The target is DNA-directed RNA polymerase subunit Rpo11, or a domain of it: MRIIENKENRVVFETEETQTLLNLLVDRLWNEKGIKKVAYGSKHPFLEKMQLLVEGKNIKKSIEKACDSIIKDCNELLKKI

The starting binder is a nanobody, numbered sequentially rather than by an antibody scheme: QVQLQESGGGLVQAGGSLRLSCAASGSIYRIYYTGWYRQAPGKQRELLASIISDGRINYADSVKDRFTISRDNAKNTVYLQINSLKPEDTAVYYCNSRFLLYNGWIEGYWGQGTQVTVSS

This is the structural model for those sequences.
Amino acid sequence: MRIIENKENRVVFETEETQTLLNLLVDRLWNEKGIKKVAYGSKHPFLEKMQLLVEGKNIKKSIEKACDSIIKDCNELLKKI
Amino acid sequence: QVQLQESGGGLVQAGGSLRLSCAASGSIYRIYYTGWYRQAPGKQRELLASIISDGRINYADSVKDRFTISRDNAKNTVYLQINSLKPEDTAVYYCNSRFLLYNGWIEGYWGQGTQVTVSS
């Protein structure tokens, strides 16, 4: 992922990740206090990478928690196999 | 741009009813999901009811006999009818909706919330 906008209440990322992974991250972000808007898409399908937009307060912390939650779930899965 | 606004909260006596509205405006092709949630002070936000694009509806067990979710696609509005209100239902009520826009983007929003206060 690459940051293309980084403001107090708004961050925009460019990513090569699939829509499936973005949906998972977005679902975790919605549980975070202070997040008001999440959007993703691409300007030119097939020609450009996906963009992820997050608006709200404490965005960095919210993304960190969302990522940690995903990693925690993956680690729990690994313990069971 | 899409805008999402809740309304219909207020002060009501126990046993009363309110109808909450979650109105969306903008260049929306499809609403995939709308969920109604509430959060009392010091508590976690709880999902009460949801409706998805194919019309499937889910309710939390705590409210399923008293609350009814419905949708008016012509107005891009989702309603939550809340009946037989109890003081324990006092909270800020929020809607969350996810949209497919005409430009192919998926966007999701929380509204700012509407206060429901139930007096005994």

The site spans a target helix bearing Val26 and Trp30 and a strand running from Lys36 to Gly41. The binder's CDR3 loop and framework residue Trp110 lie along that strand, hydrogen bonded backbone to backbone. Nothing here is measured: structures and binding effects all come from computation. Each mutant is compared with the incumbent, the best design so far.

## Mutant 1: position 105

Problem: The binder's Trp105 rests on target Ala39, Tyr40, Gly41, Ser42 and Gln51, and hydrogen bonds to Ser42's backbone. Does changing tryptophan 105 to isoleucine weaken or strengthen binding?

Solution: It weakens predicted binding. No reliable pose emerges, perhaps because isoleucine cannot cover the same broad surface.

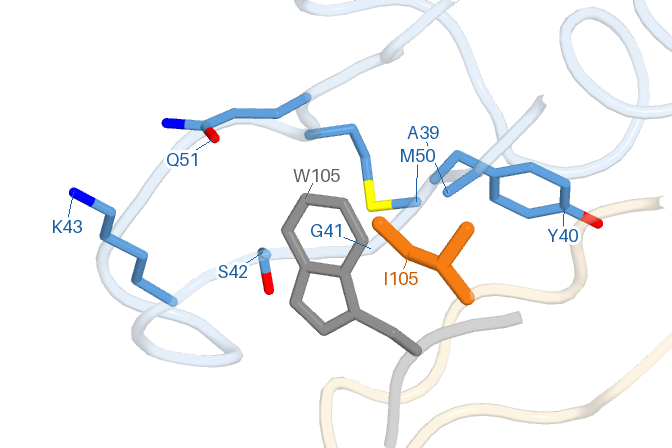
Tryptophan 105 to isoleucine, overlaid on the earlier pose near Ala39 to Ser42, with the old side chain gray, the new orange and target residues blue. These views use one predicted model apiece and draw its polar contacts as dashes; the discussion ignores those that don't recur across predictions.

## Mutant 2: position 98

Problem: The binder's Arg98 forms a salt bridge with target Asp27 and leans on Trp30. True or false: arginine 98 to tyrosine makes a weaker binder.

Solution: True, by prediction. The complex becomes uncertain; a rigid, neutral ring may substitute poorly for a flexible, charged chain.

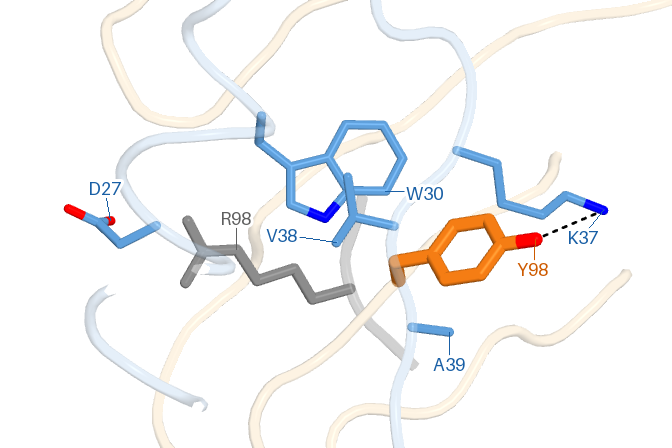
Arginine 98 to tyrosine, with target Asp27 and Trp30.

## Mutant 3: position 109

Problem: The binder's Tyr109 packs against target Lys37 and hydrogen bonds to it. Could tyrosine 109 to leucine weaken the interaction?

Solution: Unlikely; it is predicted to strengthen it greatly, and this mutant becomes the incumbent. Leucine keeps the packing without the hydrogen bond, while binder Glu107 gains packing on Lys37 and Trp110 on Lys36. The smaller side chain may let its neighbors settle against the lysines' hydrocarbon stems.

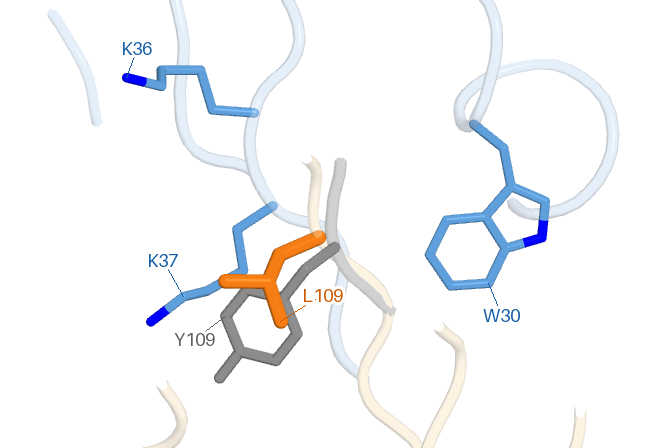
Tyrosine 109 to leucine, with target Lys36 and Lys37.

## Mutant 4: position 105

Problem: In the incumbent, Trp105 covers target Ala39, Tyr40, Gly41 and Gln51. In what direction, if any, would tryptophan 105 to histidine move binding?

Solution: Steeply downward, the prediction says. The binder has no dependable placement. Histidine is aromatic, but probably too small and polar for this patch.

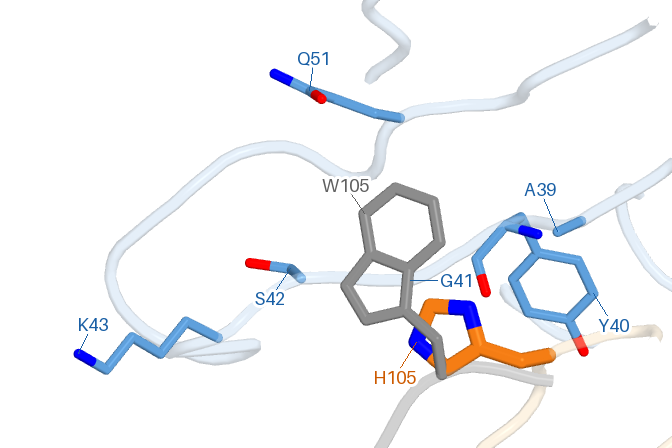
Tryptophan 105 to histidine, with target Ala39 to Ser42 and Gln51.

## Mutant 5: position 98

Problem: The incumbent's Arg98 touches target Trp30, without the earlier salt bridge. Does arginine 98 to alanine weaken or strengthen binding?

Solution: Predicted binding weakens sharply, with no trustworthy pose. Since tyrosine also loses here, arginine's reach and charge may both matter, though its modest contact hardly explains so large a drop.

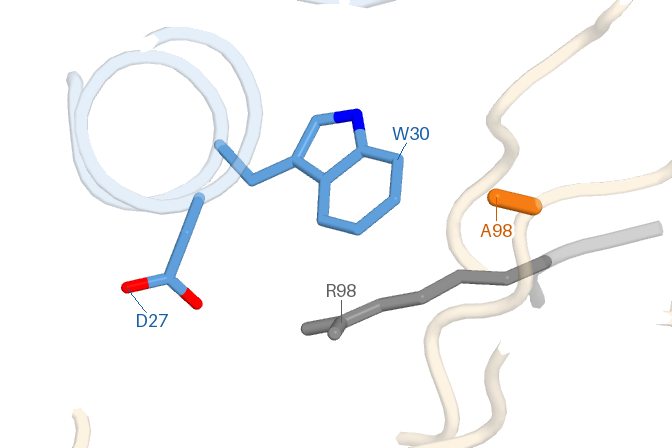
Arginine 98 to alanine, with target Asp27 and Trp30.

## Mutant 6: position 107

Problem: The binder's Glu107 lies against target Lys37 and Ala39 and forms a salt bridge with the lysine. True or false: glutamate 107 to asparagine makes a weaker binder.

Solution: True, it is expected to be much weaker, and its position is unresolved. Shorter and neutral, asparagine cannot form the salt bridge and probably packs less well.

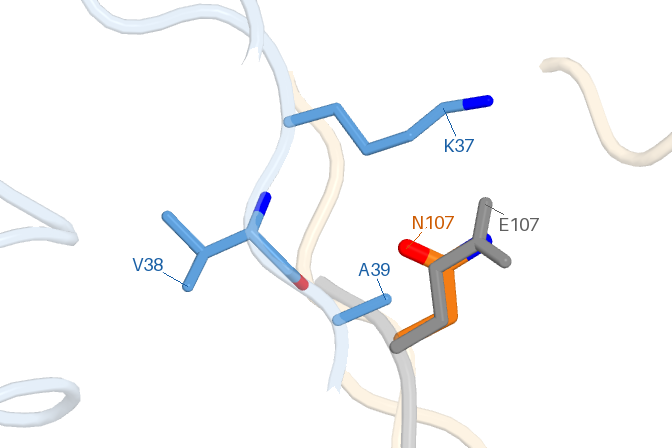
Glutamate 107 to asparagine, overlaid on the earlier pose beside target Lys37 and Ala39.

## Mutant 7: position 107

Problem: Glu107 offers Lys37 both charge and packing, and also touches Ala39. Could glutamate 107 to tryptophan weaken the interaction?

Solution: Yes, it likely does. Tryptophan still contacts both target residues, but the salt bridge is gone. Packing apparently makes up for only part of what glutamate provides.

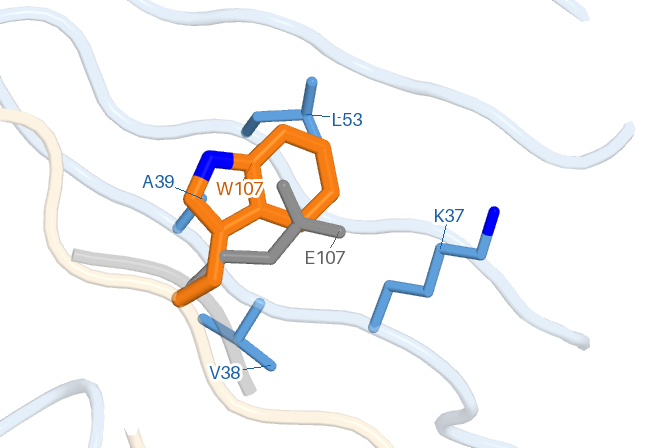
Glutamate 107 to tryptophan, with target Lys37, Ala39 and Leu53.

## Mutant 8: position 105

Problem: Trp105 spreads across target Ala39 to Gly41 and Gln51. In what direction, if any, would tryptophan 105 to leucine move binding?

Solution: Far downward in the model, with no convincing complex. As with isoleucine, hydrophobicity alone seems insufficient. Target Gly41 has no side chain, and the exposed backbone there may suit a flat ring.

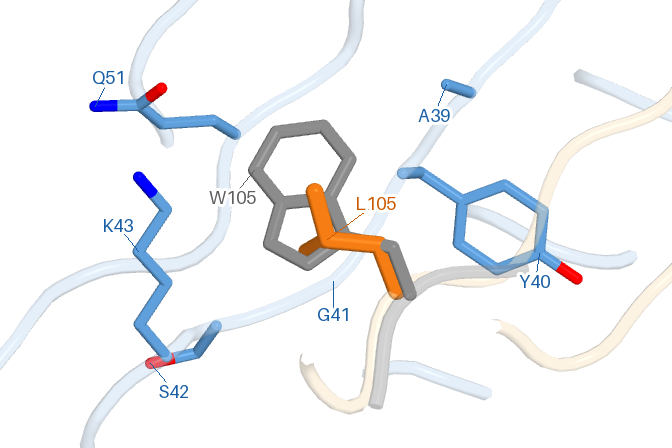
Tryptophan 105 to leucine, with target Ala39 to Ser42 and Gln51.

## Mutant 9: position 106

Problem: The binder's Ile106 packs against target Tyr40, and their backbones hydrogen bond. Does isoleucine 106 to tyrosine weaken or strengthen binding?

Solution: It strengthens predicted binding, and joins Leu109 in the incumbent. Tyrosine keeps those contacts, reaches target Val26 and Val38, and hydrogen bonds to Trp30, plausibly filling space between strand and helix. Binder Trp105 gains contact with Ser42, while Trp110 packs on Trp30 and shifts a hydrogen bond from that residue's backbone to Ile35's.

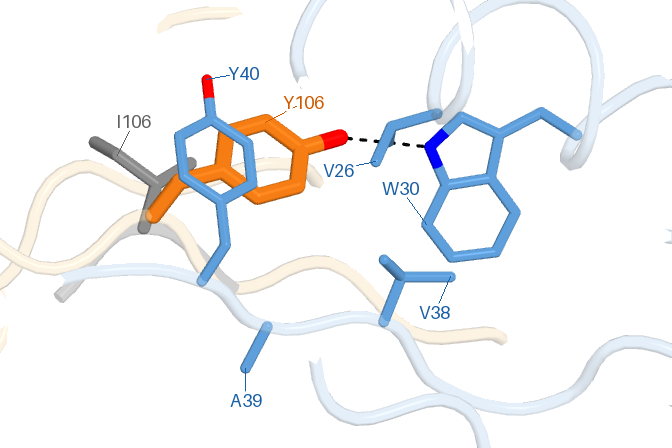
Isoleucine 106 to tyrosine, with target Val26, Trp30, Val38 and Tyr40.

## Mutant 10: position 106

Problem: Tyr106 now meets target Val26, Trp30, Val38 and Tyr40. True or false: tyrosine 106 to tryptophan makes a weaker binder.

Solution: True, and the predicted loss is large. Only the Tyr40 contacts survive at this position, and Trp110 loses its bond to Ile35. The wider ring probably cannot fit where tyrosine does.

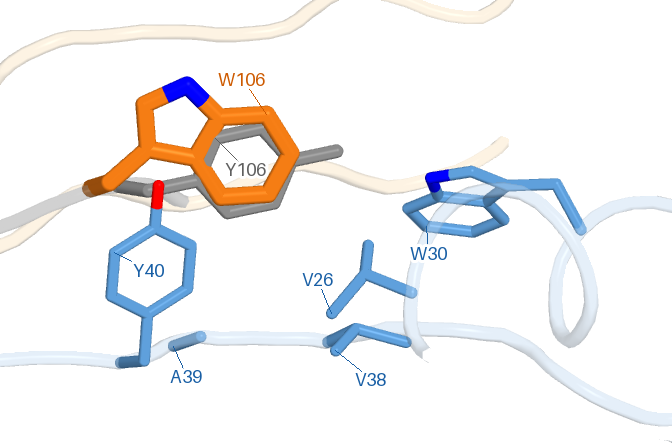
Tyrosine 106 to tryptophan, with target Val26, Trp30, Val38 and Tyr40.

## Mutant 11: position 105

Problem: Trp105 currently covers target Ala39 through Ser42 and hydrogen bonds to Ser42's backbone. Could tryptophan 105 to tyrosine weaken the interaction?

Solution: Yes, it is predicted to weaken it greatly. Tyrosine retains packing on Tyr40, Gly41 and Ser42, but loses Ala39 and the hydrogen bond. Together, the replacements here suggest a need for tryptophan's full double ring.

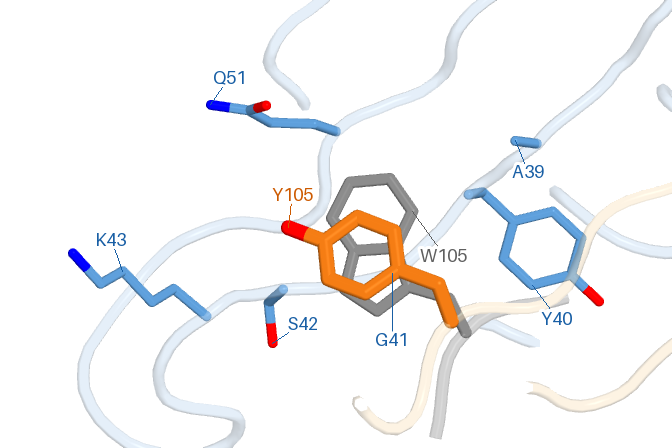
Tryptophan 105 to tyrosine, with target Ala39 to Ser42.

## Mutant 12: position 109

Problem: The binder's Leu109 rests against target Lys37. In what direction, if any, would leucine 109 to arginine move binding?

Solution: Strongly downward, by computation, leaving no credible pose. A positive charge beside target Lys36 and Lys37 is probably repelled.

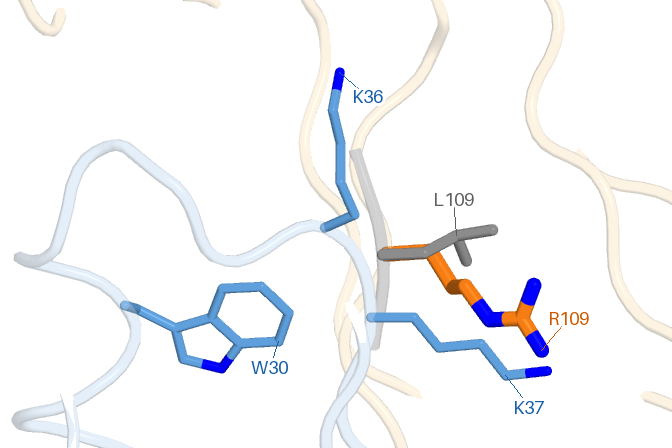
Leucine 109 to arginine, overlaid on the earlier pose beside target Lys36 and Lys37.

## Mutant 13: position 106

Problem: Tyr106 links the target's helix, at Val26 and Trp30, to its strand, at Val38 and Tyr40. Does tyrosine 106 to glycine weaken or strengthen binding?

Solution: Modelled binding weakens severely, and the placement becomes doubtful. Glycine removes the side chain's packing and may loosen the backbone that pairs with Tyr40.

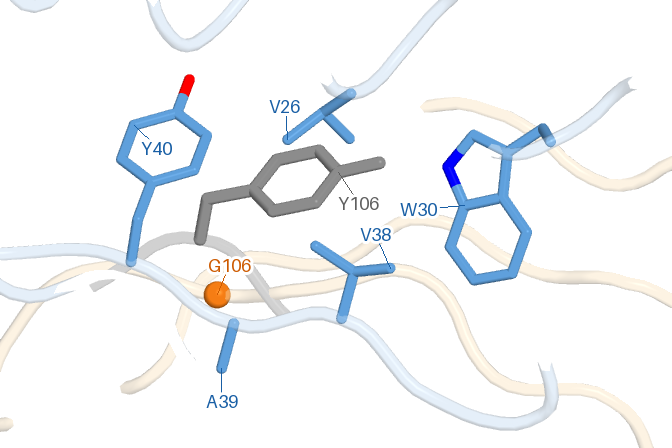
Tyrosine 106 to glycine, overlaid on the earlier pose near target Val26, Trp30, Val38 and Tyr40.

## Mutant 14: position 107

Problem: With Tyr106 next door, Glu107 still touches target Ala39 and pairs with Lys37. True or false: glutamate 107 to asparagine makes this incumbent a weaker binder.

Solution: True, it is again predicted to be far weaker, without a reliable pose. The added tyrosine apparently cannot compensate for glutamate's lost charge and length.

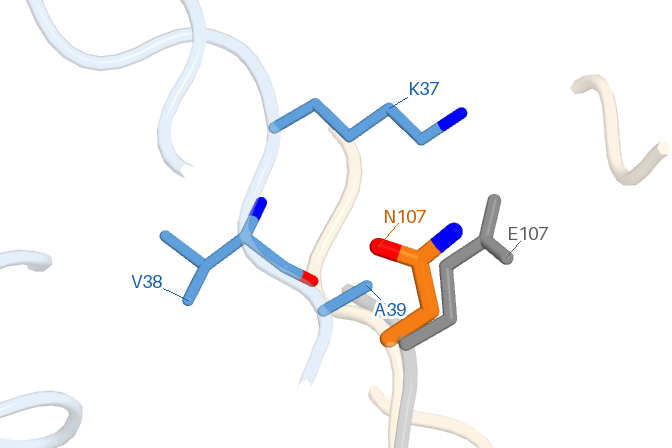
Glutamate 107 to asparagine, overlaid on the earlier pose with target Lys37 and Ala39.

## Mutant 15: position 96

Problem: The binder's Asn96 only grazes target Trp30. Could asparagine 96 to threonine weaken the interaction?

Solution: Yes, it likely weakens it. Threonine does pack against Trp30, and binder Trp110 trades its hydrogen bond to Ile35's backbone for one to Trp30's. These contacts do not clearly explain the decline.

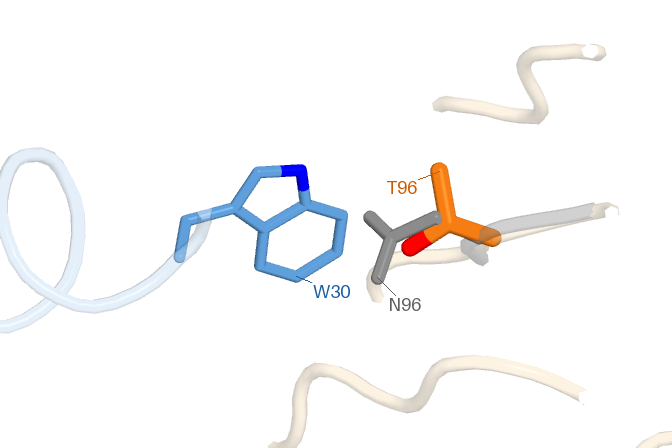
Asparagine 96 to threonine, with target Trp30.

## Mutant 16: position 108

Problem: The binder's Gly108 hydrogen bonds with target Val38, backbone to backbone. In what direction, if any, would glycine 108 to valine move binding?

Solution: Upward, by prediction, and the replacement is kept. Valine preserves that bond and packs against Val26 and Trp30, probably filling a hydrophobic gap with a side chain suited to strands. Binder Tyr37 and Asn96 now pack on Trp30, and Arg45 hydrogen bonds to target Asn31, although Trp110 loses its bond to Ile35.

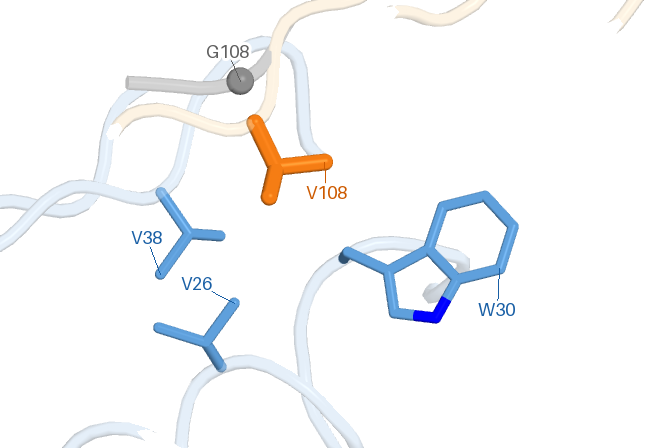
Glycine 108 to valine, with target Val26, Trp30 and Val38.

## What the target wants

The best design carries Tyr106, Val108 and Leu109, and its predicted binding is far better than the start's: QVQLQESGGGLVQAGGSLRLSCAASGSIYRIYYTGWYRQAPGKQRELLASIISDGRINYADSVKDRFTISRDNAKNTVYLQINSLKPEDTAVYYCNSRFLLYNGWYEVLWGQGTQVTVSS

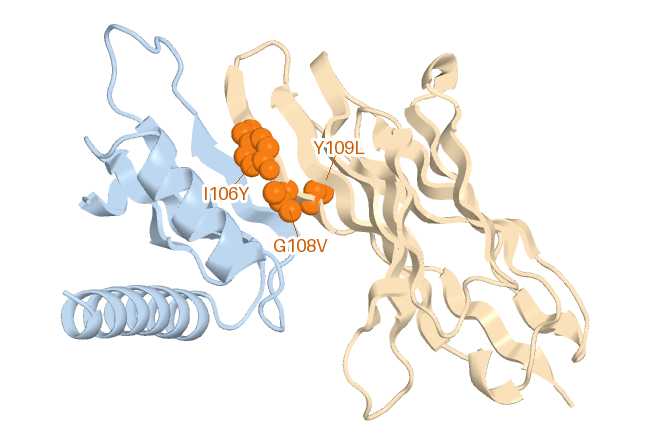
The final complex, with the target pale blue, the binder pale orange and changed side chains as orange spheres.

The predictions favor a binder whose positions 106, 108 and 110 pair with the backbone of target Tyr40, Val38 and Lys36. Along that stretch they favor tryptophan at 105 over Ala39 to Gly41, glutamate at 107 for Lys37, a compact hydrophobic valine at 108 facing Val26 and Trp30, and neutral leucine at 109 against the lysines. Trp110, never varied, contacts Trp30 and Lys36.

Tyrosine is the preferred residue tried at 106, although the final model retains only its Tyr40 contacts. Arg98 and Asn96 also outperform their replacements, even though Arg98 is absent from the final interface.

The predictions argue against shrinking Trp105, putting glycine or tryptophan at 106, removing the negative charge at 107, or adding a positive charge at 109.